# Shaping a Minibinder Against a Fatty-Acid–CoA Ligase

The target was a long-chain-fatty-acid–CoA ligase from Pseudomonadota, possibly a single domain of it.

Target sequence: MRLFGNRRYCRDGRKGRLKLVDRKKDLVVVSGFNVYPNEIEEFIAHHEKVMEVACIGVPDEKTGEALKVFVVRKDPSLTKEELTAFCRTGLTAYKVPKDIEFRDELPKSNVGKILRRELRQSAGK

Starting minibinder, 65 residues: GPMKPLDLTLKQLKRMRKYVPERYRKEFDPELEWMEENDPNGYADAGMVKFIKDKGLEHLIAKVQ

Computed backbone of the complex, before any changes:
């Protein structure tokens, strides 16, 4: 099921956790398909070797936009090929990140929120 | 457990496209493009196998093998 326009549902997780919901402004359109970065982030975060992940859209001549992820690894042995294969176990092709960048840390606000805006700015260089 | 692999090449999958119901082709084409860009000489990966099984398209395999 696809959701357009408004905020995504706030899923009350077990043990009182709340999942972040993407805003319409964060929507990435890949070959005409709507992709919310949080879906990609949540899937990738399940990989045992991933500590943190952020997903953004970047311009792409073929697809309009493409997904790029920035990943902080729990285990430095994780490769881009291994992560891509993991994505293919549960994500359709247009939801698989085209670009994967490993980092030691992600930019965060004073309250610990990952700042996608800063990641987009660095990707534009 | 994991899905059982299917021994379908890119050439076979391209031939399968004309038998894929029209309602699924829009989603099938990105799967073909992904394989062409990432592993054109291999076999259908877990994602392609999942697509075929989730959409109930396994009966089309015999038409291209």
């Amino acid at each position: 099921m696809r959701l357009f326009g408004n905020r995504r549902y706030c899923r009350d997780g077990r043990k009182g956790r709340l999942k972040l919901v993407d805003r319409k402004k964060d929507l990435v359109v890949v070959s005409g398909f709507n992709v919310y970065p949080n879906e990609i982030e949540e899937f990738i975060a399940h990989h045992e070797k991933v500590m943190e992940v952020a997903c953004i859209g970047v311009p792409d001549e073929k697809t309009g936009e493409a997904l790029k992820v920035f990943v902080v690894r729990k285990d430095p042995s994780l490769t881009k090929e291994e992560l891509t294969a993991f994505c293919r176990t549960g994500l359709t092709a247009y939801k698989v990140p085209k670009d994967i960048e490993f980092r030691d840390e992600l930019p965060k606000s004073n309250v610990g929120k990952i700042l996608r805006r800063e990641l987009r700015q660095s990707a534009g260089k | 457990g994991p899905m059982k692999p299917l021994d379908l090449t890119l050439k076979q999958l391209k031939r399968m496209r004309k038998y894929v119901p029209e309602r699924y082709r829009k989603e099938f084409d990105p799967e073909l493009e992904w394989m062409e860009e990432n592993d054109p000489n291999g076999y259908a990966d877990a994602g392609m196998v999942k697509f075929i099984k989730d959409k109930g398209l396994e009966h089309l395999i015999a038409k291209v093998q």

The site combined helical target residues (Thr84, Arg88, Ala93) with a strand residue (Phe33) and a loop residue (Lys62), offering positive charges, nonpolar surface and accessible backbone. The binder met it with helix 2, the following loop and the beginning of helix 3.

All structures and effects on binding were computed predictions, not measurements. Each round mutated the incumbent, meaning the best binder so far.

## Round 1

The mutations p.Glu33Ser in helix 2 and p.Met48Phe and p.Lys50Tyr in helix 3 replaced residues that grazed target Lys62, Arg88 and Thr89, respectively. Together they were predicted to disfavor binding, and the starting design remained the incumbent.

The variant could not be placed reliably on the target, leaving its contacts unknown. Losing an acid near a target lysine may have hurt, as may crowding the rim with aromatic rings.

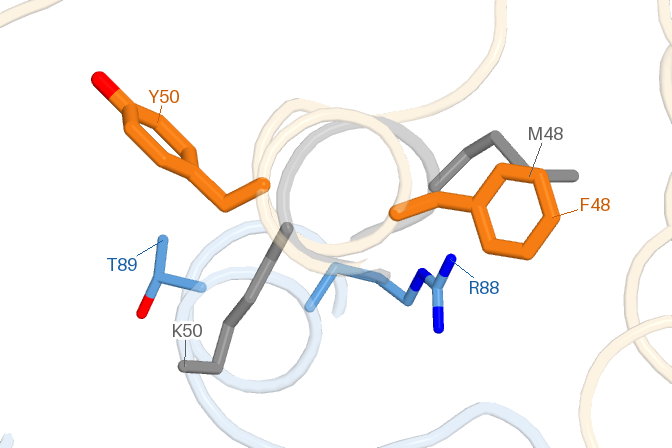
Binder p.Lys50Tyr and p.Met48Phe overlaid on the incumbent's pose near target Arg88 and Thr89, with old side chains gray, new ones orange and target residues blue. Only one of the repeated predictions is pictured each time, with dashes for its possible hydrogen bonds; the text goes by what most predictions agree on, which may be fewer bonds.

## Round 2

Next came p.Lys26Gln, p.Gly47Ser and p.Lys50Glu. Lys26 in helix 2 had rested on target Phe33, Gly47 in helix 3 had formed a backbone-to-backbone hydrogen bond with target Arg88, and Lys50 had brushed target Thr89. With these in place, the binder underperformed the incumbent in the prediction.

No dependable complex emerged. Glycine lets backbones approach closely, so even serine might have obstructed that bond, although its effect was not isolated.

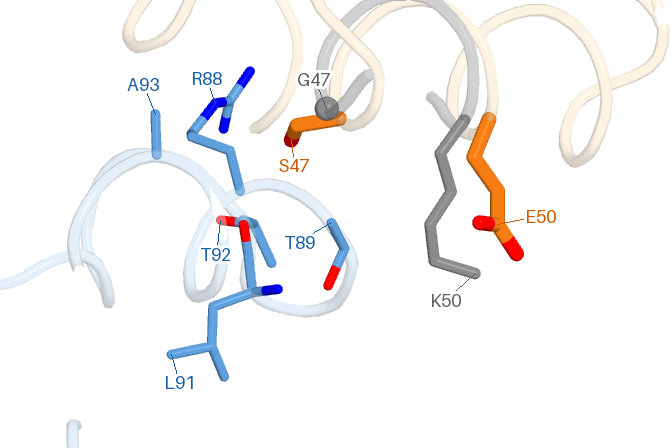
Binder p.Gly47Ser and p.Lys50Glu overlaid on the incumbent's pose beside target Arg88, Thr89 and Ala93.

## Round 3

This round combined p.Glu31Ile, p.Asp45Tyr and p.Lys50Leu. Glu31 in helix 2 and Asp45 in the loop had formed salt bridges with target Arg88. Glu31 also lay against target Ala93 and hydrogen-bonded to its backbone, while Lys50 skimmed target Thr89. Modelled binding was weaker than for the incumbent.

The new pose was uncertain. Neither isoleucine nor tyrosine can balance an arginine's charge, a plausible source of the loss.

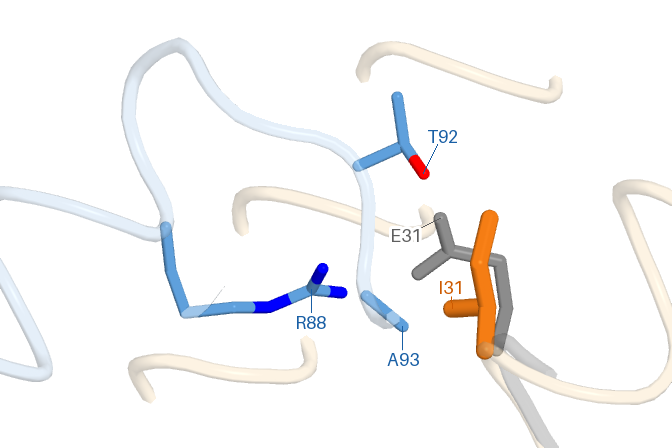
Binder p.Glu31Ile overlaid on the incumbent's pose near target Arg88, Thr92 and Ala93.

## Round 4

The mutations p.Glu31Phe, p.Gly47Tyr and p.Lys50Thr replaced a charge partner of target Arg88, its backbone partner, and a light contact with target Thr89. Carrying them, the binder was predicted to be impaired relative to the incumbent.

Its contacts could not be assigned. Phenylalanine lacks glutamate's polar chemistry, and a tyrosine probably needed more room than the glycine had left.

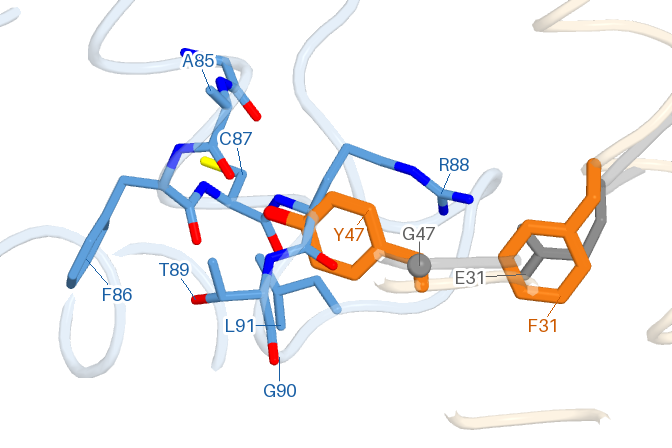
Binder p.Gly47Tyr and p.Glu31Phe overlaid on the incumbent's pose along target Thr84 through Leu91.

## Round 5

In helix 2, p.Pro30Leu changed a residue lying against target Phe33, and p.Glu31Trp changed the acid engaging target Arg88 and Ala93. The variant's computed binding fell short of the incumbent's.

It found no well-defined position. Leucine normally suits a helix better than proline, but any such benefit may have been outweighed by exchanging the neighboring carboxylate for a bulky indole.

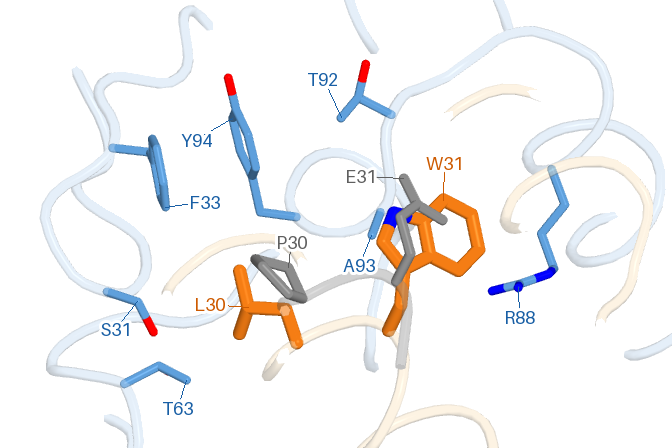
Binder p.Glu31Trp and p.Pro30Leu with target Phe33, Arg88, Ala93 and Tyr94.

## Round 6

Here p.Lys26Glu, p.Glu31Asp and p.Lys50Tyr altered residues facing target Phe33, Arg88 and Thr89, respectively. Relative to the incumbent, the variant was expected to bind worse.

Its placement was unresolved. Aspartate keeps glutamate's charge but is one methylene shorter, so it may have failed to span target Arg88 and the Ala93 backbone. The other mutations could equally have contributed.

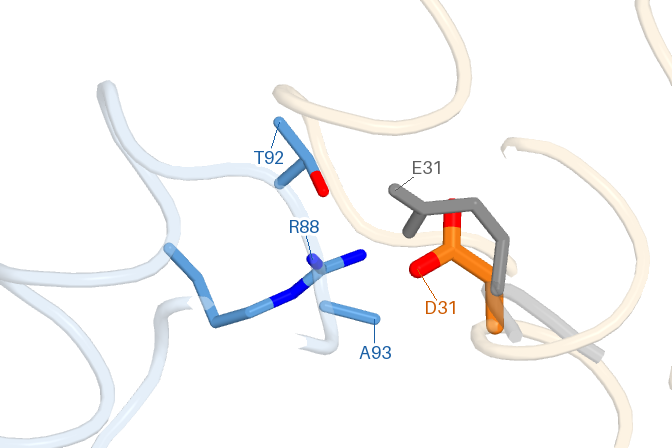
Binder p.Glu31Asp overlaid on the incumbent's pose near target Arg88, Thr92 and Ala93.

## Round 7

The pair p.Pro30Lys and p.Ala46Arg replaced the proline on target Phe33 and a helix 3 alanine just reaching target Arg88. These interface mutations were predicted to disfavor binding.

No trustworthy pose resulted. Both added positive charge opposite an already basic site, making repulsion a reasonable guess.

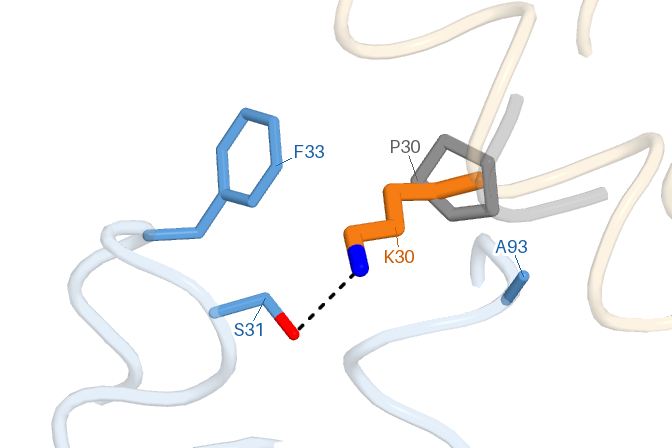
Binder p.Pro30Lys with target Ser31, Phe33 and Ala93.

## Round 8

The mutations p.Glu33His and p.Glu37Ser changed the helix 2 acids near target Lys62, which Glu33 had grazed and Glu37 had held in a salt bridge. With both in place, the modelled binder underperformed the incumbent.

The contacts were indeterminate. Serine and a mostly neutral histidine probably left the target lysine without a countercharge.

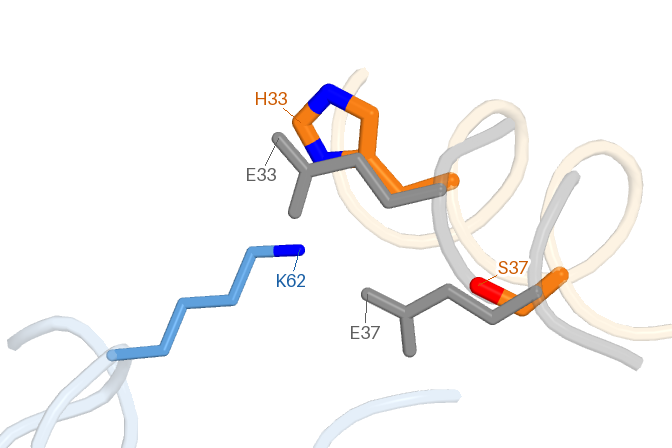
Binder p.Glu37Ser and p.Glu33His with target Lys62.

## Round 9

With p.Lys26Met and p.Lys50Phe, hydrophobic residues replaced the lysines resting on target Phe33 and brushing target Thr89. Predicted binding was weaker than for the incumbent.

No reliable interface was available to explain this. Methionine often sits well against an aromatic ring, but added hydrophobicity was evidently not enough here.

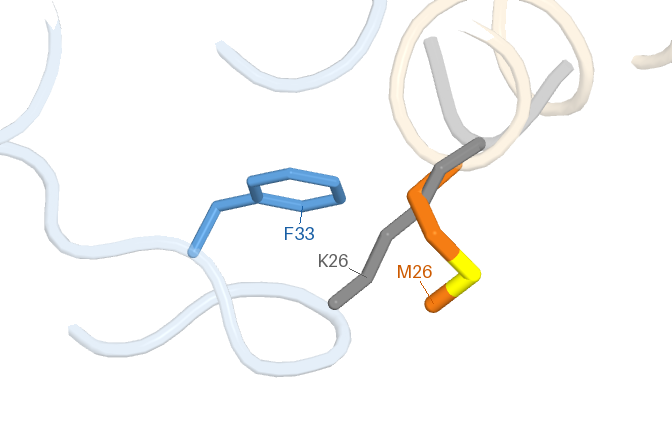
Binder p.Lys26Met with target Phe33.

## Round 10

The mutations p.Lys4Arg in the opening loop, p.Lys18Glu in helix 1 and p.Glu36Asp in helix 2 involved residues with no persistent target contact. Carrying them, the binder was essentially unchanged in computed binding, and the starting design stayed.

The replacements also stayed clear of the target, which probably explains why even a charge reversal was tolerated.

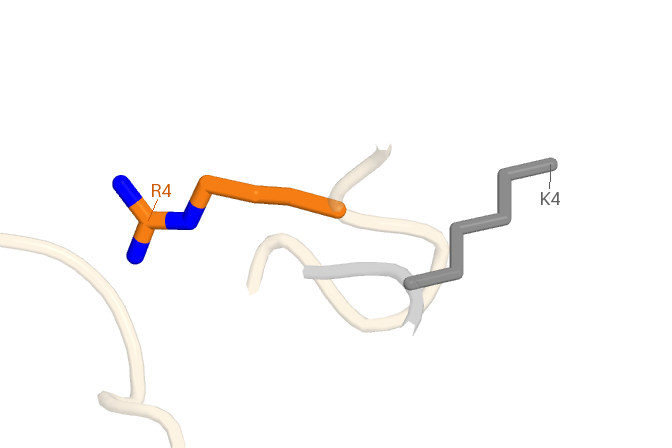
Binder p.Lys4Arg, with no target residue close enough to draw.

## Round 11

This round paired p.Pro30Val, at the proline touching target Phe33, with p.Val49Ile, at a helix 3 position lacking stable target contact. The variant's predicted binding far outperformed the incumbent's, and both mutations were carried forward.

Val30 now lay against target Tyr94, while Ile49 remained off the interface. Binder Glu27 gained contact with target Phe33 and Tyr94, and binder Glu33 settled against target Lys62. Valine restores the backbone NH that proline lacks and offers a compact nonpolar surface, which may have reseated helix 2. Ile49 might have helped internally, so the credit cannot be divided.

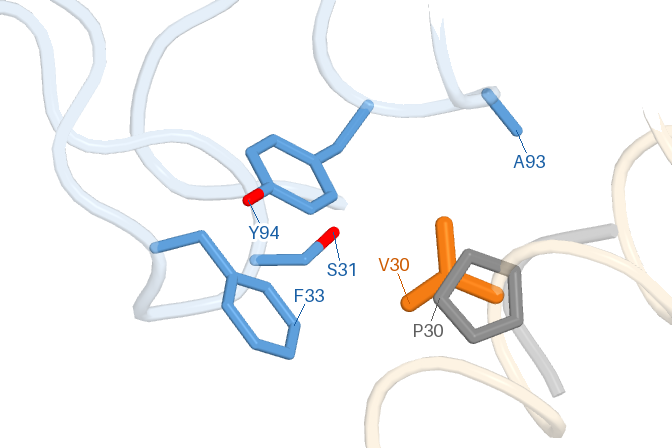
Binder p.Pro30Val with target Ser31, Phe33, Ala93 and Tyr94.

## Round 12

The mutations were p.Pro2Lys in the opening loop, p.Phe28Tyr in helix 2 and p.Ala46Pro in helix 3. Only Ala46 had reached the target, lightly, at Arg88. The variant was expected to bind better and became the incumbent.

Pro46 grazed target Arg88 and Thr89, while Lys2 and Tyr28 made no lasting contact. These contacts hardly explain the gain. Proline often suits a helix's first turn, and it may have steadied neighboring Gly47.

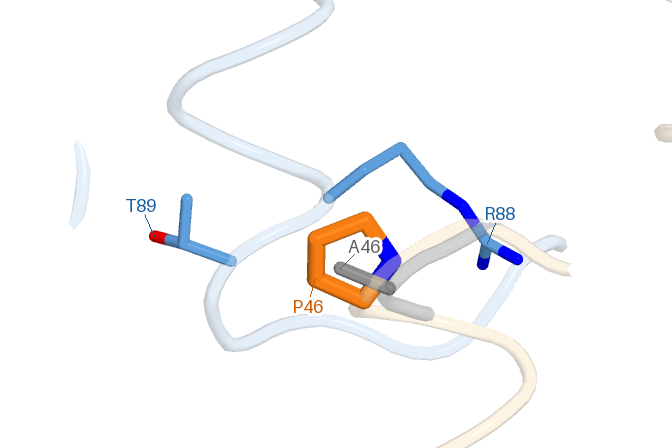
Binder p.Ala46Pro with target Arg88 and Thr89.

## Round 13

Helix 2 received p.Lys26Arg, p.Glu27Asp and p.Glu37Ile. Lys26 had touched target Phe33 and hydrogen-bonded to the target Ser31 backbone, Glu27 had lain across target Phe33 and Tyr94, and Glu37 had paired with target Lys62. The set was predicted to disfavor binding strongly and was dropped.

The pose became uncertain. Isoleucine could not keep the salt bridge, and the shorter aspartate probably offered less surface to the rings.

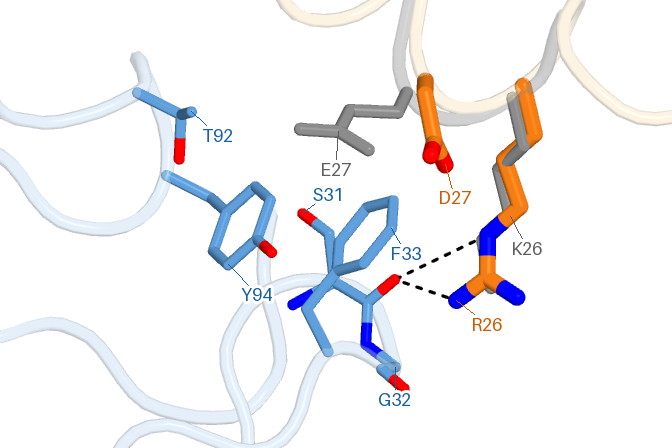
Binder p.Lys26Arg and p.Glu27Asp with target Ser31, Phe33, Thr92 and Tyr94.

## Round 14

The mutations p.Glu31Gln, p.Trp34Tyr and p.Gly47Ala surrounded target Arg88. Glu31 had supplied a salt bridge and Gly47 a backbone hydrogen bond, while Trp34 in helix 2 covered target Arg88 and Ala93. With these in place, the binder greatly underperformed the incumbent in the prediction.

No convincing complex formed. Though each exchange was conservative, together they removed a charge, shrank a ring and added a methyl group, probably too much for a close fit.

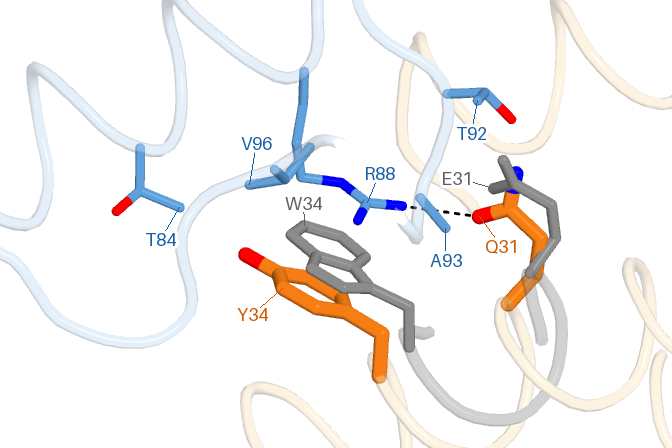
Binder p.Glu31Gln and p.Trp34Tyr with target Thr84, Arg88, Ala93 and Val96.

## Round 15

Next were p.Glu27Tyr, p.Val30Ile and p.Glu37Asp. Glu27 had contacted target Phe33 and Tyr94, Val30 had met the same tyrosine, and Glu37 had bridged to target Lys62. Computed binding was much weaker than for the incumbent.

The new contacts could not be established. Larger residues may have crowded the aromatic patch, or aspartate may have fallen short of the lysine.

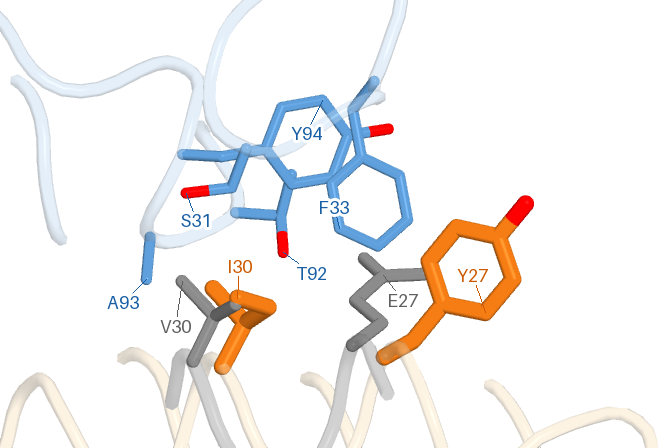
Binder p.Val30Ile and p.Glu27Tyr with target Phe33, Thr92 and Tyr94.

## Round 16

The mutations p.Arg23Lys and p.Glu36Asp in helix 2 and p.Asp39Leu in the following loop replaced residues without sustained target contact. Carrying them, the binder was improved in predicted binding and became the incumbent.

None of the new residues engaged the target, but binder Trp34 gained contact with target Thr84 and Val96, suggesting an indirect adjustment of helix 2. Although p.Glu36Asp had also appeared in the neutral round 10, the different background prevents assigning credit.

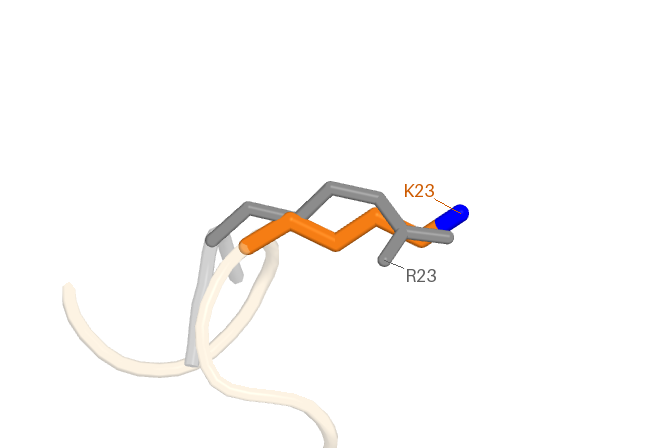
Binder p.Arg23Lys, with no target residue close enough to draw.

## Round 17

This round combined p.Glu31Gln, p.Pro46Glu and p.Gly47His. Glu31 had paired with target Arg88 and hydrogen-bonded to target Thr92 and the Ala93 backbone. Pro46 had skimmed that arginine, and Gly47 had bonded to its backbone. The variant's modelled binding fell far below the incumbent's.

Its position was poorly defined. An acid at position 46 apparently could not offset neutralizing position 31 and enlarging position 47, and losing the proline may itself have hurt.

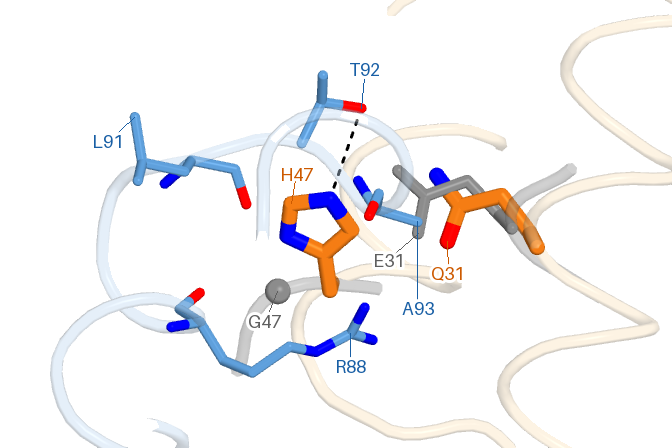
Binder p.Gly47His and p.Glu31Gln with target Arg88, Leu91, Thr92 and Ala93.

## Round 18

The mutations were p.Val30Asn, p.Trp34Val and p.Gly47Glu. Val30 had leaned on target Tyr94, Trp34 had spread over target Thr84, Arg88, Ala93 and Val96, and Gly47 had bonded to that arginine's backbone. Relative to the incumbent, the variant was expected to bind far worse.

No credible pose remained. Asparagine is polar, valine cannot cover an indole's footprint, and glutamate needs more space than glycine, so each could have contributed.

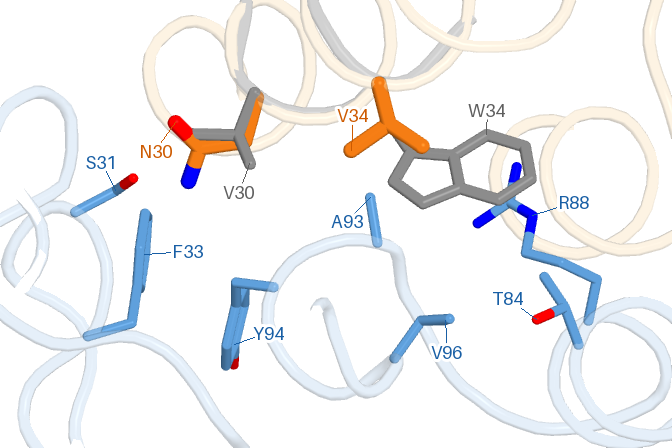
Binder p.Trp34Val and p.Val30Asn overlaid on the incumbent's pose near target Thr84, Arg88, Tyr94 and Val96.

## The resulting design

The best design came from round 16 and was predicted to bind far better than the start. It carried p.Pro2Lys, p.Arg23Lys, p.Phe28Tyr, p.Pro30Val, p.Glu36Asp, p.Asp39Leu, p.Ala46Pro and p.Val49Ile.

Final sequence: GKMKPLDLTLKQLKRMRKYVPEKYRKEYDVELEWMDENLPNGYADPGMIKFIKDKGLEHLIAKVQ

In its confidently modelled interface, binder Glu27 also hydrogen-bonded to target Thr92, binder Glu33 formed a salt bridge with target Lys62, and binder Lys50 rested on target Gly90.

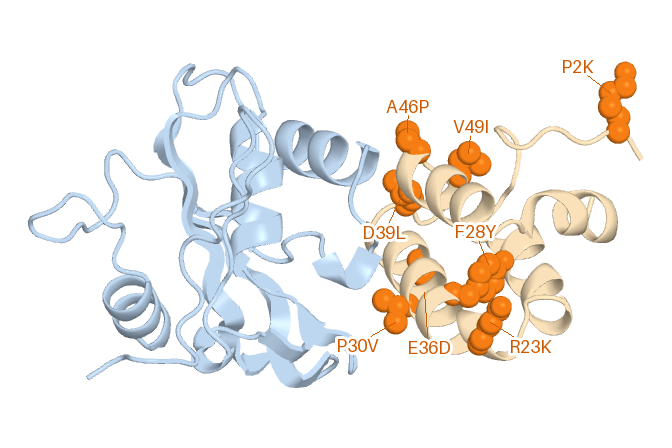
The final complex, with the target pale blue, the binder pale orange and side chains differing from the start as orange spheres.

## What this target wants from a binder

The predictions favored a binder organized around target Arg88. Binder Glu31 and Asp45 supplied negative charge, with Glu31 long enough to reach target Thr92 and Ala93 too. Binder Trp34 provided a broad aromatic face, and Gly47 allowed a close backbone approach.

On the flanks, they favored glutamates at binder positions 33 and 37 for target Lys62. Target Phe33 and Tyr94 were met by the long side chains of binder Lys26 and Glu27 and a compact, nonpolar Val30.

Because mutations always came in groups, these individual preferences remain inferences. The predictions argued against shortening or neutralizing the interface acids, shrinking Trp34, giving position 47 a side chain, putting larger or polar residues at position 30, or adding positive charge opposite the basic site. They favored keeping the central contacts intact while adjusting the residues around them.